The surface this nanobody covers is a largely helical patch of methionines, leucines and a valine, interspersed with glutamates and bordered by loops. It belongs to our target, a response regulator transcription factor from Chitinophagaceae.

Target sequence: MNNTPIRILLADDHDLYLDGLKGLFQTQHTYEVVAEAHNGMELVMLAELYQPQIVLTDLRMPLLSGAHAINTITQANPTCKCLVLTNYENDLSVIEALEAGARGYITKNMPKQELFTALDQISRGYPYFCQATTAKMVRLISRSSYNPFSHKRISKFSHHERILIYLICLEKSNQEIAHTLSLSPRTIENNRARIYKKMCVKTSAGVAIYAIKNNIVSMNDLEEEGGGWNDRMSE

Starting nanobody: QLQLVESGGGLVQAGGSLRLSCTASGSVDIMGWFRQGPGKEREFVASIYVATGETYYVDSVKGRFTISRDNAKNTLYLQMNSLKSEDTAVYYCAALAFEGSLLRPHWGKGTRVTVSS

Modelled complex:
């Protein structure tokens, strides 16, 4: 490798955190911050313009979620490595990051040495996940038909699609689903349309019937969440 | 191939106003304006989410710039009031458009705005 620094794009909607990261990167010469983004549109547009080698981004940003931005960036440029740096480690966030194409996932409260270790691994083409995230990955693989180590057993519906089907069955609006999944309402509309085609149904009621018949969702899960809420709202 | 055509740039005195336009040749989902001043990197100015009309502005232009859209003409506007010399830049129309489940970025060629003292 020549002496050219590795070009990084930083993305977060919190200016103080970005300033702290910039200051940290100024203490060394391996990585150069070439741009900063404060929202998901900015992230996608500047990544296309500056062609960074690494994107270091939060998942929760205005306009466009970090996960959707990662997906757009990695599909357009497979050599760009995306590292998620976030305050949150819930199962949905980890799943979103993995399905979007993230190569790493760490928390913001990590020591600076772990950040540079993650960047070194990512730049070399290896994934990096903190210990807690690794445990969630193992549990996800154990519970999901989607398994990157067993490519031969592919579910008709991906794990992301199954989550969307569940939310449709709960009668959530496209905007509520978009908020929950940190995706745009337009993306939810497109994904919903694809699910309708896969199931050969025309309505959300058709989705629910299909999902129950095919054990994609259970009646108990829907009754527990919808029954109490719907009953009280109907009164 | 989606095309973005800007117009409305020019020379204006400080304190003056200018209106930029950007017409898209096809369907777009998020549109916005970026700018690149002399010796500076390209920066975000404002955006609009086409489906909802929701807008977002960088702090330095809030209260002075207004982004809007004419859906029938597929045209984005940036009304720039109370212009300052620091607003001198090439202004780029930017758009994100879904092609299936993926957003694709599109840039305009830019239109130059010069604010004189």
């Amino acid at each position: 490798m020549n002496n050219t620094p590795i070009r990084i794009l930083l993305a977060d909607d919190h200016d103080l955190y970005l300033d702290g990261l910039k200051g940290l990167f100024q203490t060394q010469h391996t990585y150069e911050v070439v741009a900063e983004a404060h929202n998901g549109m900015e992230l996608v547009m500047l990544a296309e313009l500056y062609q960074p080698q690494i994107v270091l981004t939060d998942l929760r940003m205005p306009l466009l979620s970090g996960a959707h931005a990662i997906n757009t960036i990695t599909q357009a440029n497979p050599t760009c490595k995306c590292l998620v740096l976030t305050n949150y480690e819930n199962d949905l966030s980890v799943i979103e990051a993995l399905e979007a194409g993230a190569r790493g996932y760490i928390t913001k409260n990590m020591p600076k040495q772990e950040l540079f270790t993650a960047l070194d691994q990512i730049s070399r083409g290896y994934p990096y996940f903190c210990q807690a995230t690794t445990a969630k990955m193992v549990r996800l693989i154990s519970r999901s038909s989607y398994n990157p180590f067993s490519h031969k057993r592919i579910s008709k519906f991906s794990h992301h699609e199954r989550i969307l089907i569940y939310l449709i069955c709960l009668e959530k609006s496209n905007q509520e689903i978009a908020h929950t999944l940190s995706l745009s309402p337009r993306t939810i509309e497109n994904n919903r349309a694809r699910i309708y085609k896969k199931m050969c149904v025309k309505t959300s009621a058709g989705v629910a019937i299909y999902a129950i018949k095919n054990n994609i969702v259970s009646m108990n899960d829907l009754e527990e969440e919808g029954g109490g809420w719907n009953d009280r709202m109907s009164e | 191939q989606l095309q973005l055509v800007e117009s409305g740039g020019g020379l204006v005195q400080a304190g003056g106003s200018l209106r930029l336009s950007c017409t898209a040749s096809g369907s777009v989902d998020i549109m916005g304006w970026f700018r690149q001043g002399p010796g500076k990197e390209r920066e975000f100015v404002a955006s609009i989410y086409v489906a909802t009309g929701e807008t977002y502005y960088v702090d330095s232009v809030k209260g002075r710039f207004t982004i809007s859209r004419d859906n029938a003409k597929n045209t984005l506007y940036l009304q720039m009031n109370s212009l300052k010399s620091e607003d001198t830049a090439v202004y780029y129309c930017a758009a994100l458009a879904f092609e299936g489940s993926l957003l694709r970025p599109h840039w305009g060629k830019g239109t130059r705005v010069t604010v004189s003292s």

All structures and binding effects here are computed, and none has been tested at the bench. Numbering is sequential along each chain and follows no antibody scheme.

Initially, binder residues F34, A94, L96, P105 and W107 gather around target M45, while binder Y56 lies against target N39 and L63. Each variant mutates the incumbent, the best binder so far, and only an improvement replaces it.

Binder S47, just before CDR2, grazes target M41 and L63, while L96 in CDR3 rests on target M41, V44 and M45. Does S47->V/L96->Y do anything to binding at all?

Prediction: Yes, it weakens it greatly. No reliable pose emerges. Tyrosine may be too bulky for leucine's hydrophobic seat, though the valine could share the blame.

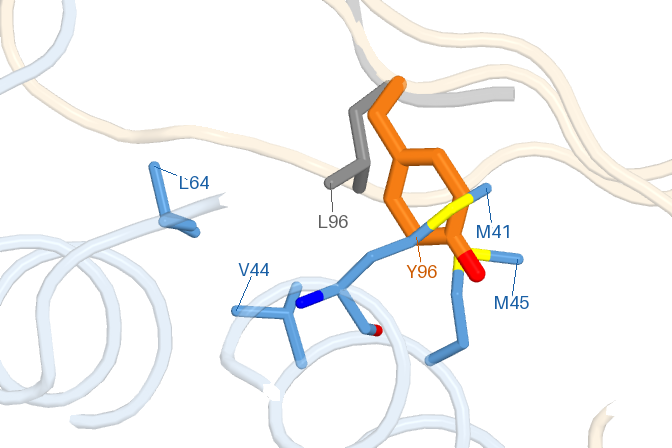
L96->Y on the earlier pose, with the old side chain gray, the new one orange, and target M41, V44, M45 and L64 blue. In every panel, a dashed line is a polar contact in that particular model; the text goes by what most predictions agree on, which may be fewer bonds.

Around CDR1, I30 leans on target M41, which binder G32 only brushes. Does I30->L/G32->E bring about stronger binding than the incumbent's?

Prediction: No, binding weakens sharply. The binder cannot be placed with confidence. Glutamate plausibly forces bulk and charge into a space suited to glycine, but its effect is not isolated.

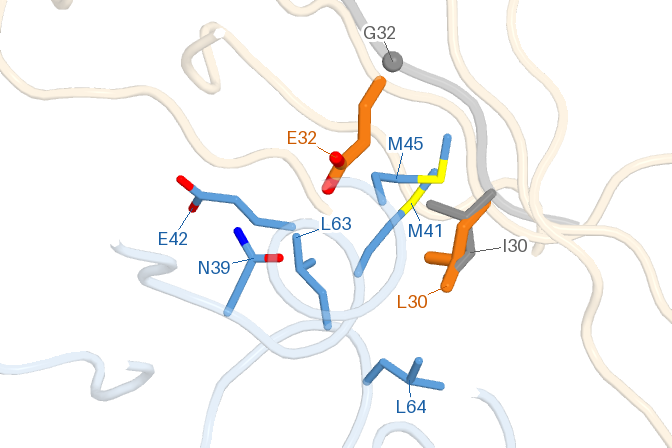
I30->L/G32->E beside target M41, E42 and M45.

In CDR3, F98 touches target H68, L103 meets target L64, and P105 sits on target V44, M45 and E48. Is binding impaired by F98->T/L103->Y/P105->F?

Prediction: Yes, severely. With no trustworthy pose, we can only suspect that two new rings crowd the interface, or that the loop misses proline's rigidity.

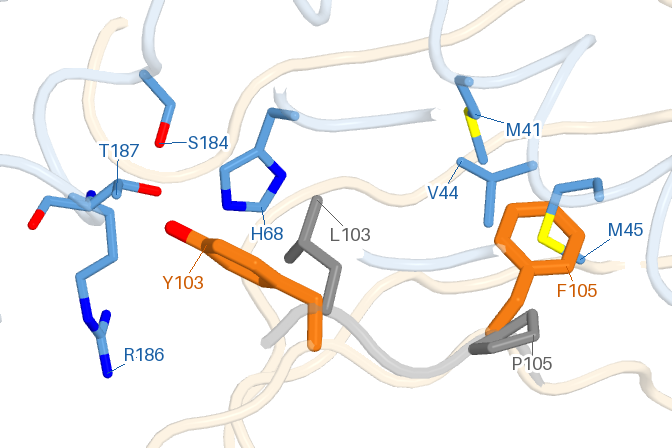
L103->Y/P105->F on the earlier pose, near target M41, V44, M45 and H68.

D29 in CDR1 forms a salt bridge with target R186, and L102 in CDR3 lies against target Q75. Does D29->E/L102->Q change binding at all?

Prediction: Yes, it strengthens it, and this variant becomes the incumbent. Binder E29 has no lasting partner, while Q102 hydrogen-bonds to target Q75. A polar side chain may suit that polar neighbor better than leucine, although either mutation could supply the gain.

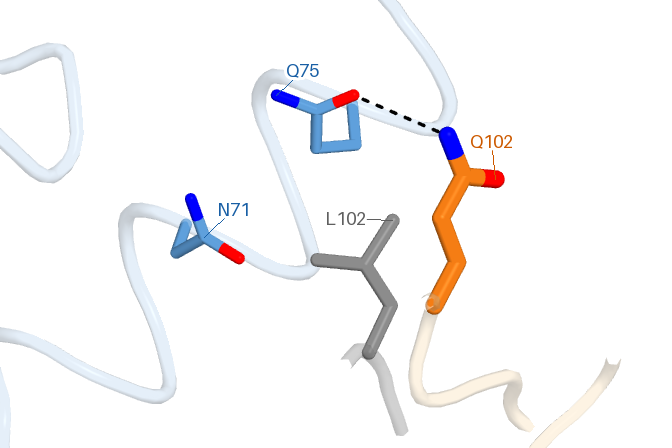
L102->Q with target N71 and Q75.

Flanking CDR2, S47 now rests on target L63, and Y56 covers target N39, P62 and L63. Does S47->H/Y56->Q give stronger binding than the incumbent's?

Prediction: No, binding is much weaker. Binder H47 contacts target N39, M41 and L63, and Q56 hydrogen-bonds to target N39. These additions may fail to repay the loss of a ring spread across a hydrophobic loop.

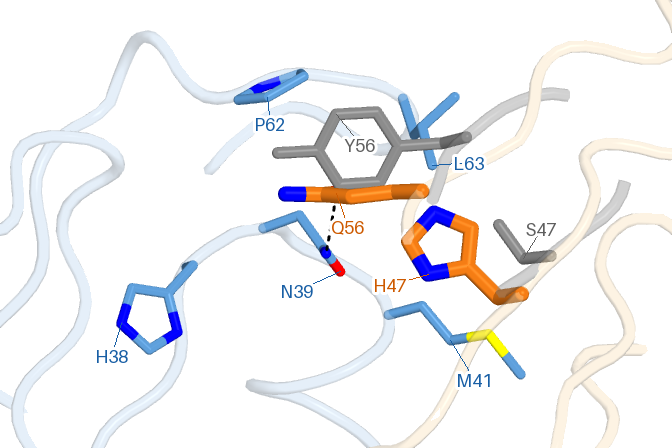
S47->H/Y56->Q among target N39, M41, P62 and L63.

Return to CDR3, where L96 and P105 together cover target M41, V44, M45 and E48. Is binding impaired by L96->W/P105->V?

Prediction: Yes, heavily, and no convincing pose is found. A large ring at position 96 again accompanies a loss, suggesting limited room against the target helix.

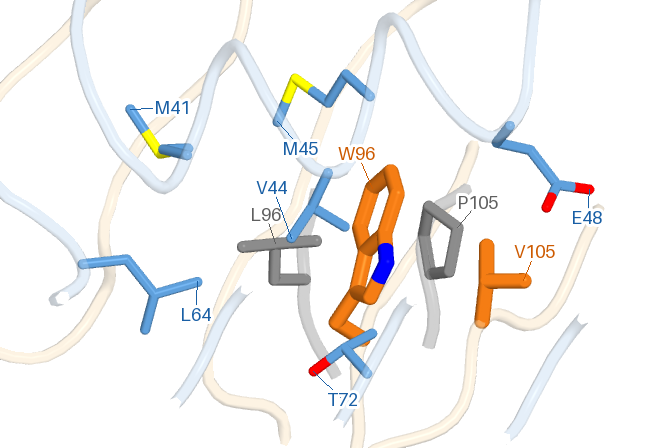
L96->W/P105->V facing target M41, V44, M45 and E48.

Binder G32 skims target M41, L96 sits on the target helix, and Y49 in CDR2 contacts target L63 and hydrogen-bonds to its backbone. Does G32->D/Y49->H/L96->F have any effect on binding?

Prediction: Yes, it weakens it drastically. The placement is too uncertain to read. A buried charge at 32 or crowding at 96 could be responsible, but the three mutations cannot be separated.

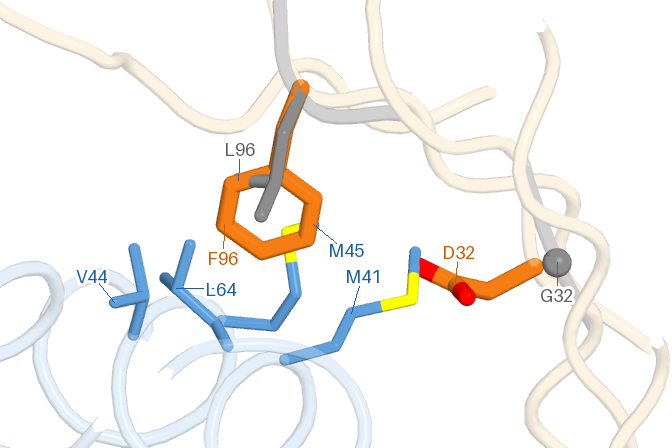
G32->D/L96->F on the earlier pose, with target M41, V44, M45 and L64.

Consider binder G32 again, just reaching target M41, along with S47 and Y56, which both lie on target L63. Does G32->L/S47->R/Y56->F produce stronger binding?

Prediction: No, binding falls steeply, leaving no dependable pose. Even an uncharged replacement for G32 accompanies a loss, so size may matter there. The long arginine and the missing tyrosine hydroxyl are also suspects.

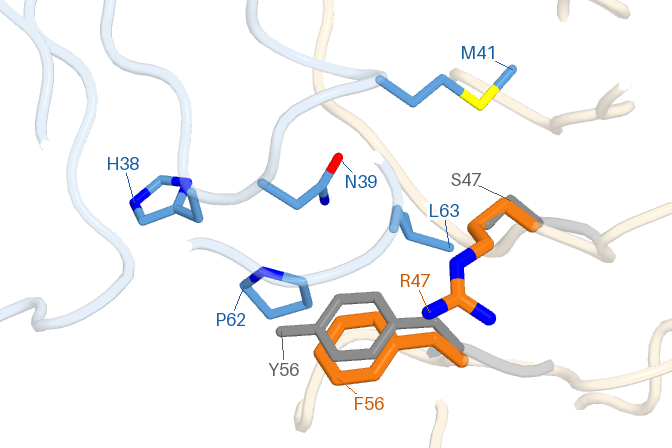
S47->R/Y56->F on the earlier pose, near target N39, M41, P62 and L63.

In CDR3, A95 scarcely reaches target M41 and M45, and Q102 hydrogen-bonds to target Q75. Is binding impaired by A95->L/Q102->N?

Prediction: No, it is roughly preserved, and the incumbent stays. Binder L95 remains marginal, perhaps pointing away from the interface. The shorter N102 only brushes target Q75, so that hydrogen bond seems dispensable.

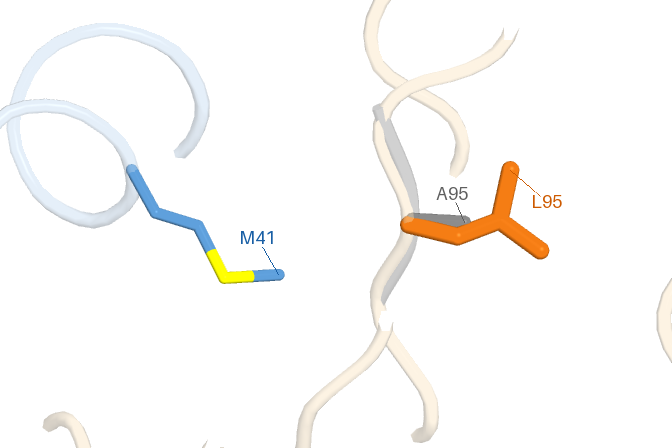
A95->L near target M41, with the old binder laid onto the new pose.

V50 and T55 in CDR2 and F98 in CDR3 have no persistent target contacts in the incumbent. Does V50->I/T55->I/F98->Y do anything to binding?

Prediction: Yes, it strengthens it, and all three mutations carry forward. Binder Y98 lies against target K156 and K198 and hydrogen-bonds to the K156 backbone. Binder I50 grazes target R194, I55 finds no steady partner, and F44 gains contact with target N39. It is tempting to credit the hydroxyl, but this variant cannot establish that.

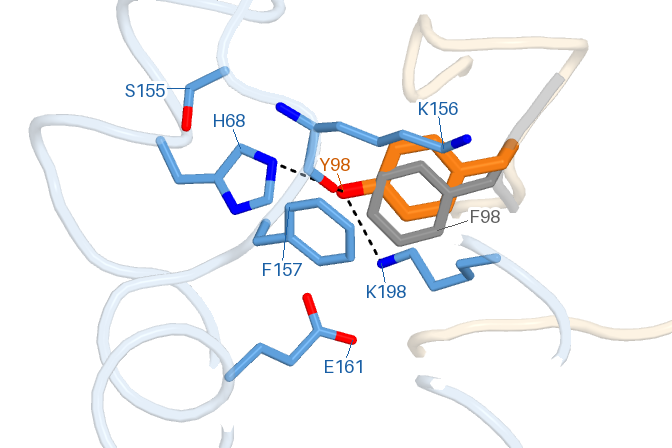
F98->Y near target K156 and K198, with the old binder laid onto the new pose.

Binder E29 now pairs with target K198 but sits near the like charge of target E161, while P105 touches target M45 and E48. Does E29->P/P105->A bind more strongly than the incumbent?

Prediction: No, it about matches it and is set aside. Binder P29 has no stable contact, and A105 keeps both of proline's partners. Elsewhere, binder L103 gains target T72, while I30 loses target L63 and Y98 stops packing against target K156. Alanine seems compact enough to stand in at 105, and removing E29 may cancel an attraction and a repulsion together.

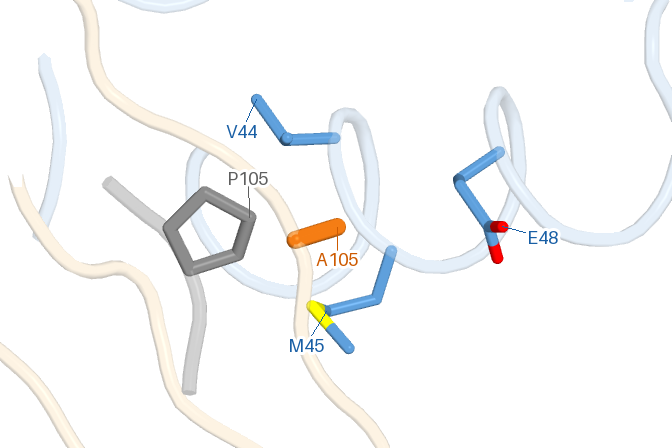
P105->A against target V44, M45 and E48.

V28 in CDR1 hydrogen-bonds through its backbone to target R194. Does V28->T impair binding?

Prediction: No, it is essentially preserved, and V28 stays. Threonine, similar in shape but polar, only skims target R194, suggesting that this peripheral bond contributes little.

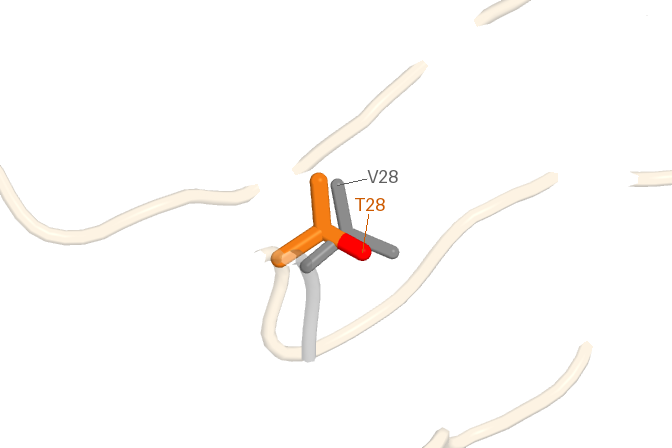
V28->T, with no target residue close enough to draw.

E54 in CDR2 lightly touches target P62 and L63. Does E54->D make any difference to binding?

Prediction: Not really, so E54 is retained. The shorter aspartate has no regular contact, and packing is lost between binder F44 and target N39 and between binder Y49 and target L63. The contacts do not explain why this costs so little.

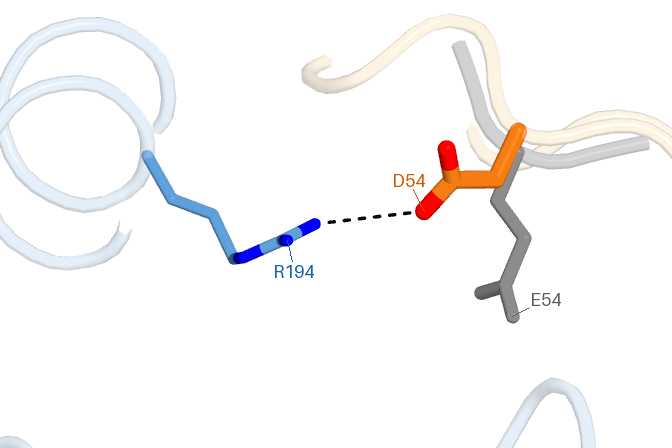
E54->D with target R194, the old binder laid onto the new pose.

Binder Y49 rests on target L63 and hydrogen-bonds to target S158, T52 meets target H160, and Y98 engages target K156 and K198. Does Y49->D/T52->D/Y98->F bring about stronger binding?

Prediction: No, binding stays about level, and the incumbent stands. The pose shifts: binder D49 brushes target L63 and H159, D52 has no steady partner, F98 grazes target S158, and L96 loses target M45. The new placement may compensate, though the contacts do not show how.

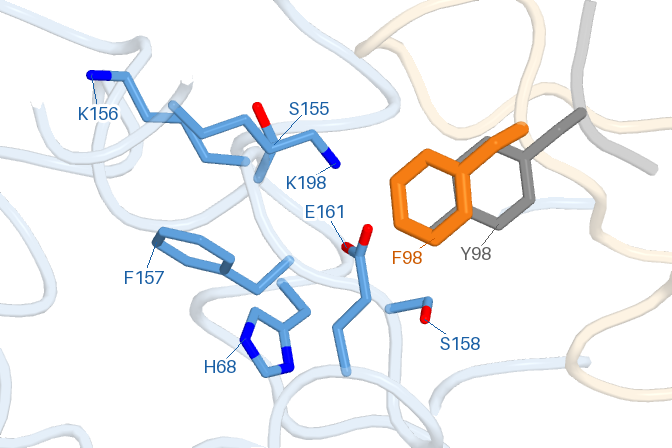
Y98->F near target K156, S158 and K198.

Now take binder Y98 alone, with its hydrogen bond to the target K156 backbone and its packing against both lysines. Is binding impaired by Y98->F?

Prediction: No, it holds about steady, and Y98 remains. Phenylalanine keeps no lasting target contact, so the hydroxyl is unlikely to explain the earlier gain by itself. The isoleucines introduced with it may matter more than their contacts suggest.

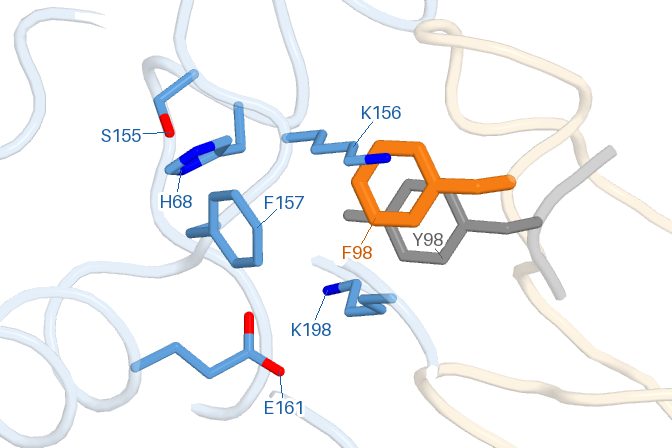
Y98->F with target H68, K156 and K198.

In CDR2, Y49 spans target L63 and S158. Does Y49->N alone affect binding?

Prediction: Yes, it strengthens it, giving a new incumbent. Binder N49 hydrogen-bonds to the backbone of target L63, and E54 settles against target P62. Binder I30, E41 and Y98 lose packing against target L63, Y50 and K156, respectively. A compact, neutral amide probably lets CDR2 fit this loop more closely.

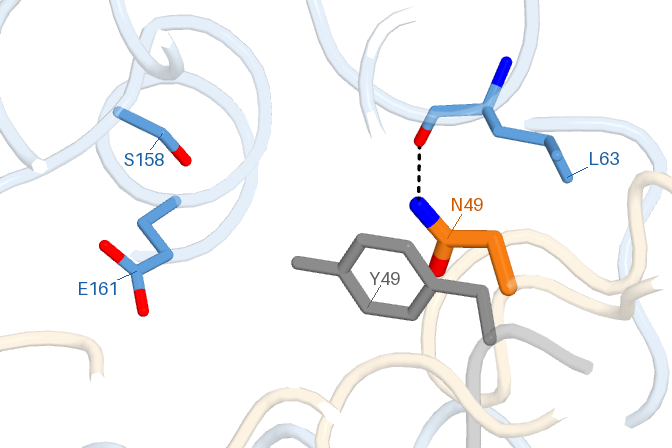
Y49->N with target L63, S158 and E161.

The best design overall carries D29->E/Y49->N/V50->I/T55->I/F98->Y/L102->Q. It is predicted to bind far better than the start, with a confidently modeled interface.

Final nanobody: QLQLVESGGGLVQAGGSLRLSCTASGSVEIMGWFRQGPGKEREFVASINIATGEIYYVDSVKGRFTISRDNAKNTLYLQMNSLKSEDTAVYYCAALAYEGSQLRPHWGKGTRVTVSS

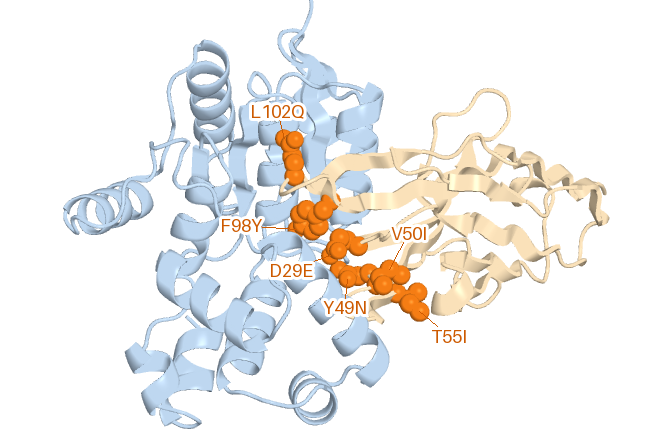
The final complex, with the target pale blue, the binder pale orange and the mutated side chains as orange spheres.

What, then, does this target want? The predictions favor a hydrophobic core of binder I30, F34, A94, L96, P105 and W107 over the helix bearing target M41, V44 and M45, with W107 also hydrogen-bonding to target E48. They favor leucine at binder position 96 and a compact proline or alanine at 105. Along the target's P62 to L64 loop, the preferred binder packs with F44, Y56 and L103, while N49 and E54 hydrogen-bond to the target L63 backbone. Asparagine at 49 is the only gain traced to a single mutation.

The binder's rim appears more forgiving: positions 28, 29 and 98 tolerate some change, and either amide serves at 102. The predictions argue against aromatic rings at 96, larger residues at 32 or 47, and replacing Y56, although each warning rests on combined mutations. Above all, they favor preserving the close fit at the center over collecting contacts at the edge.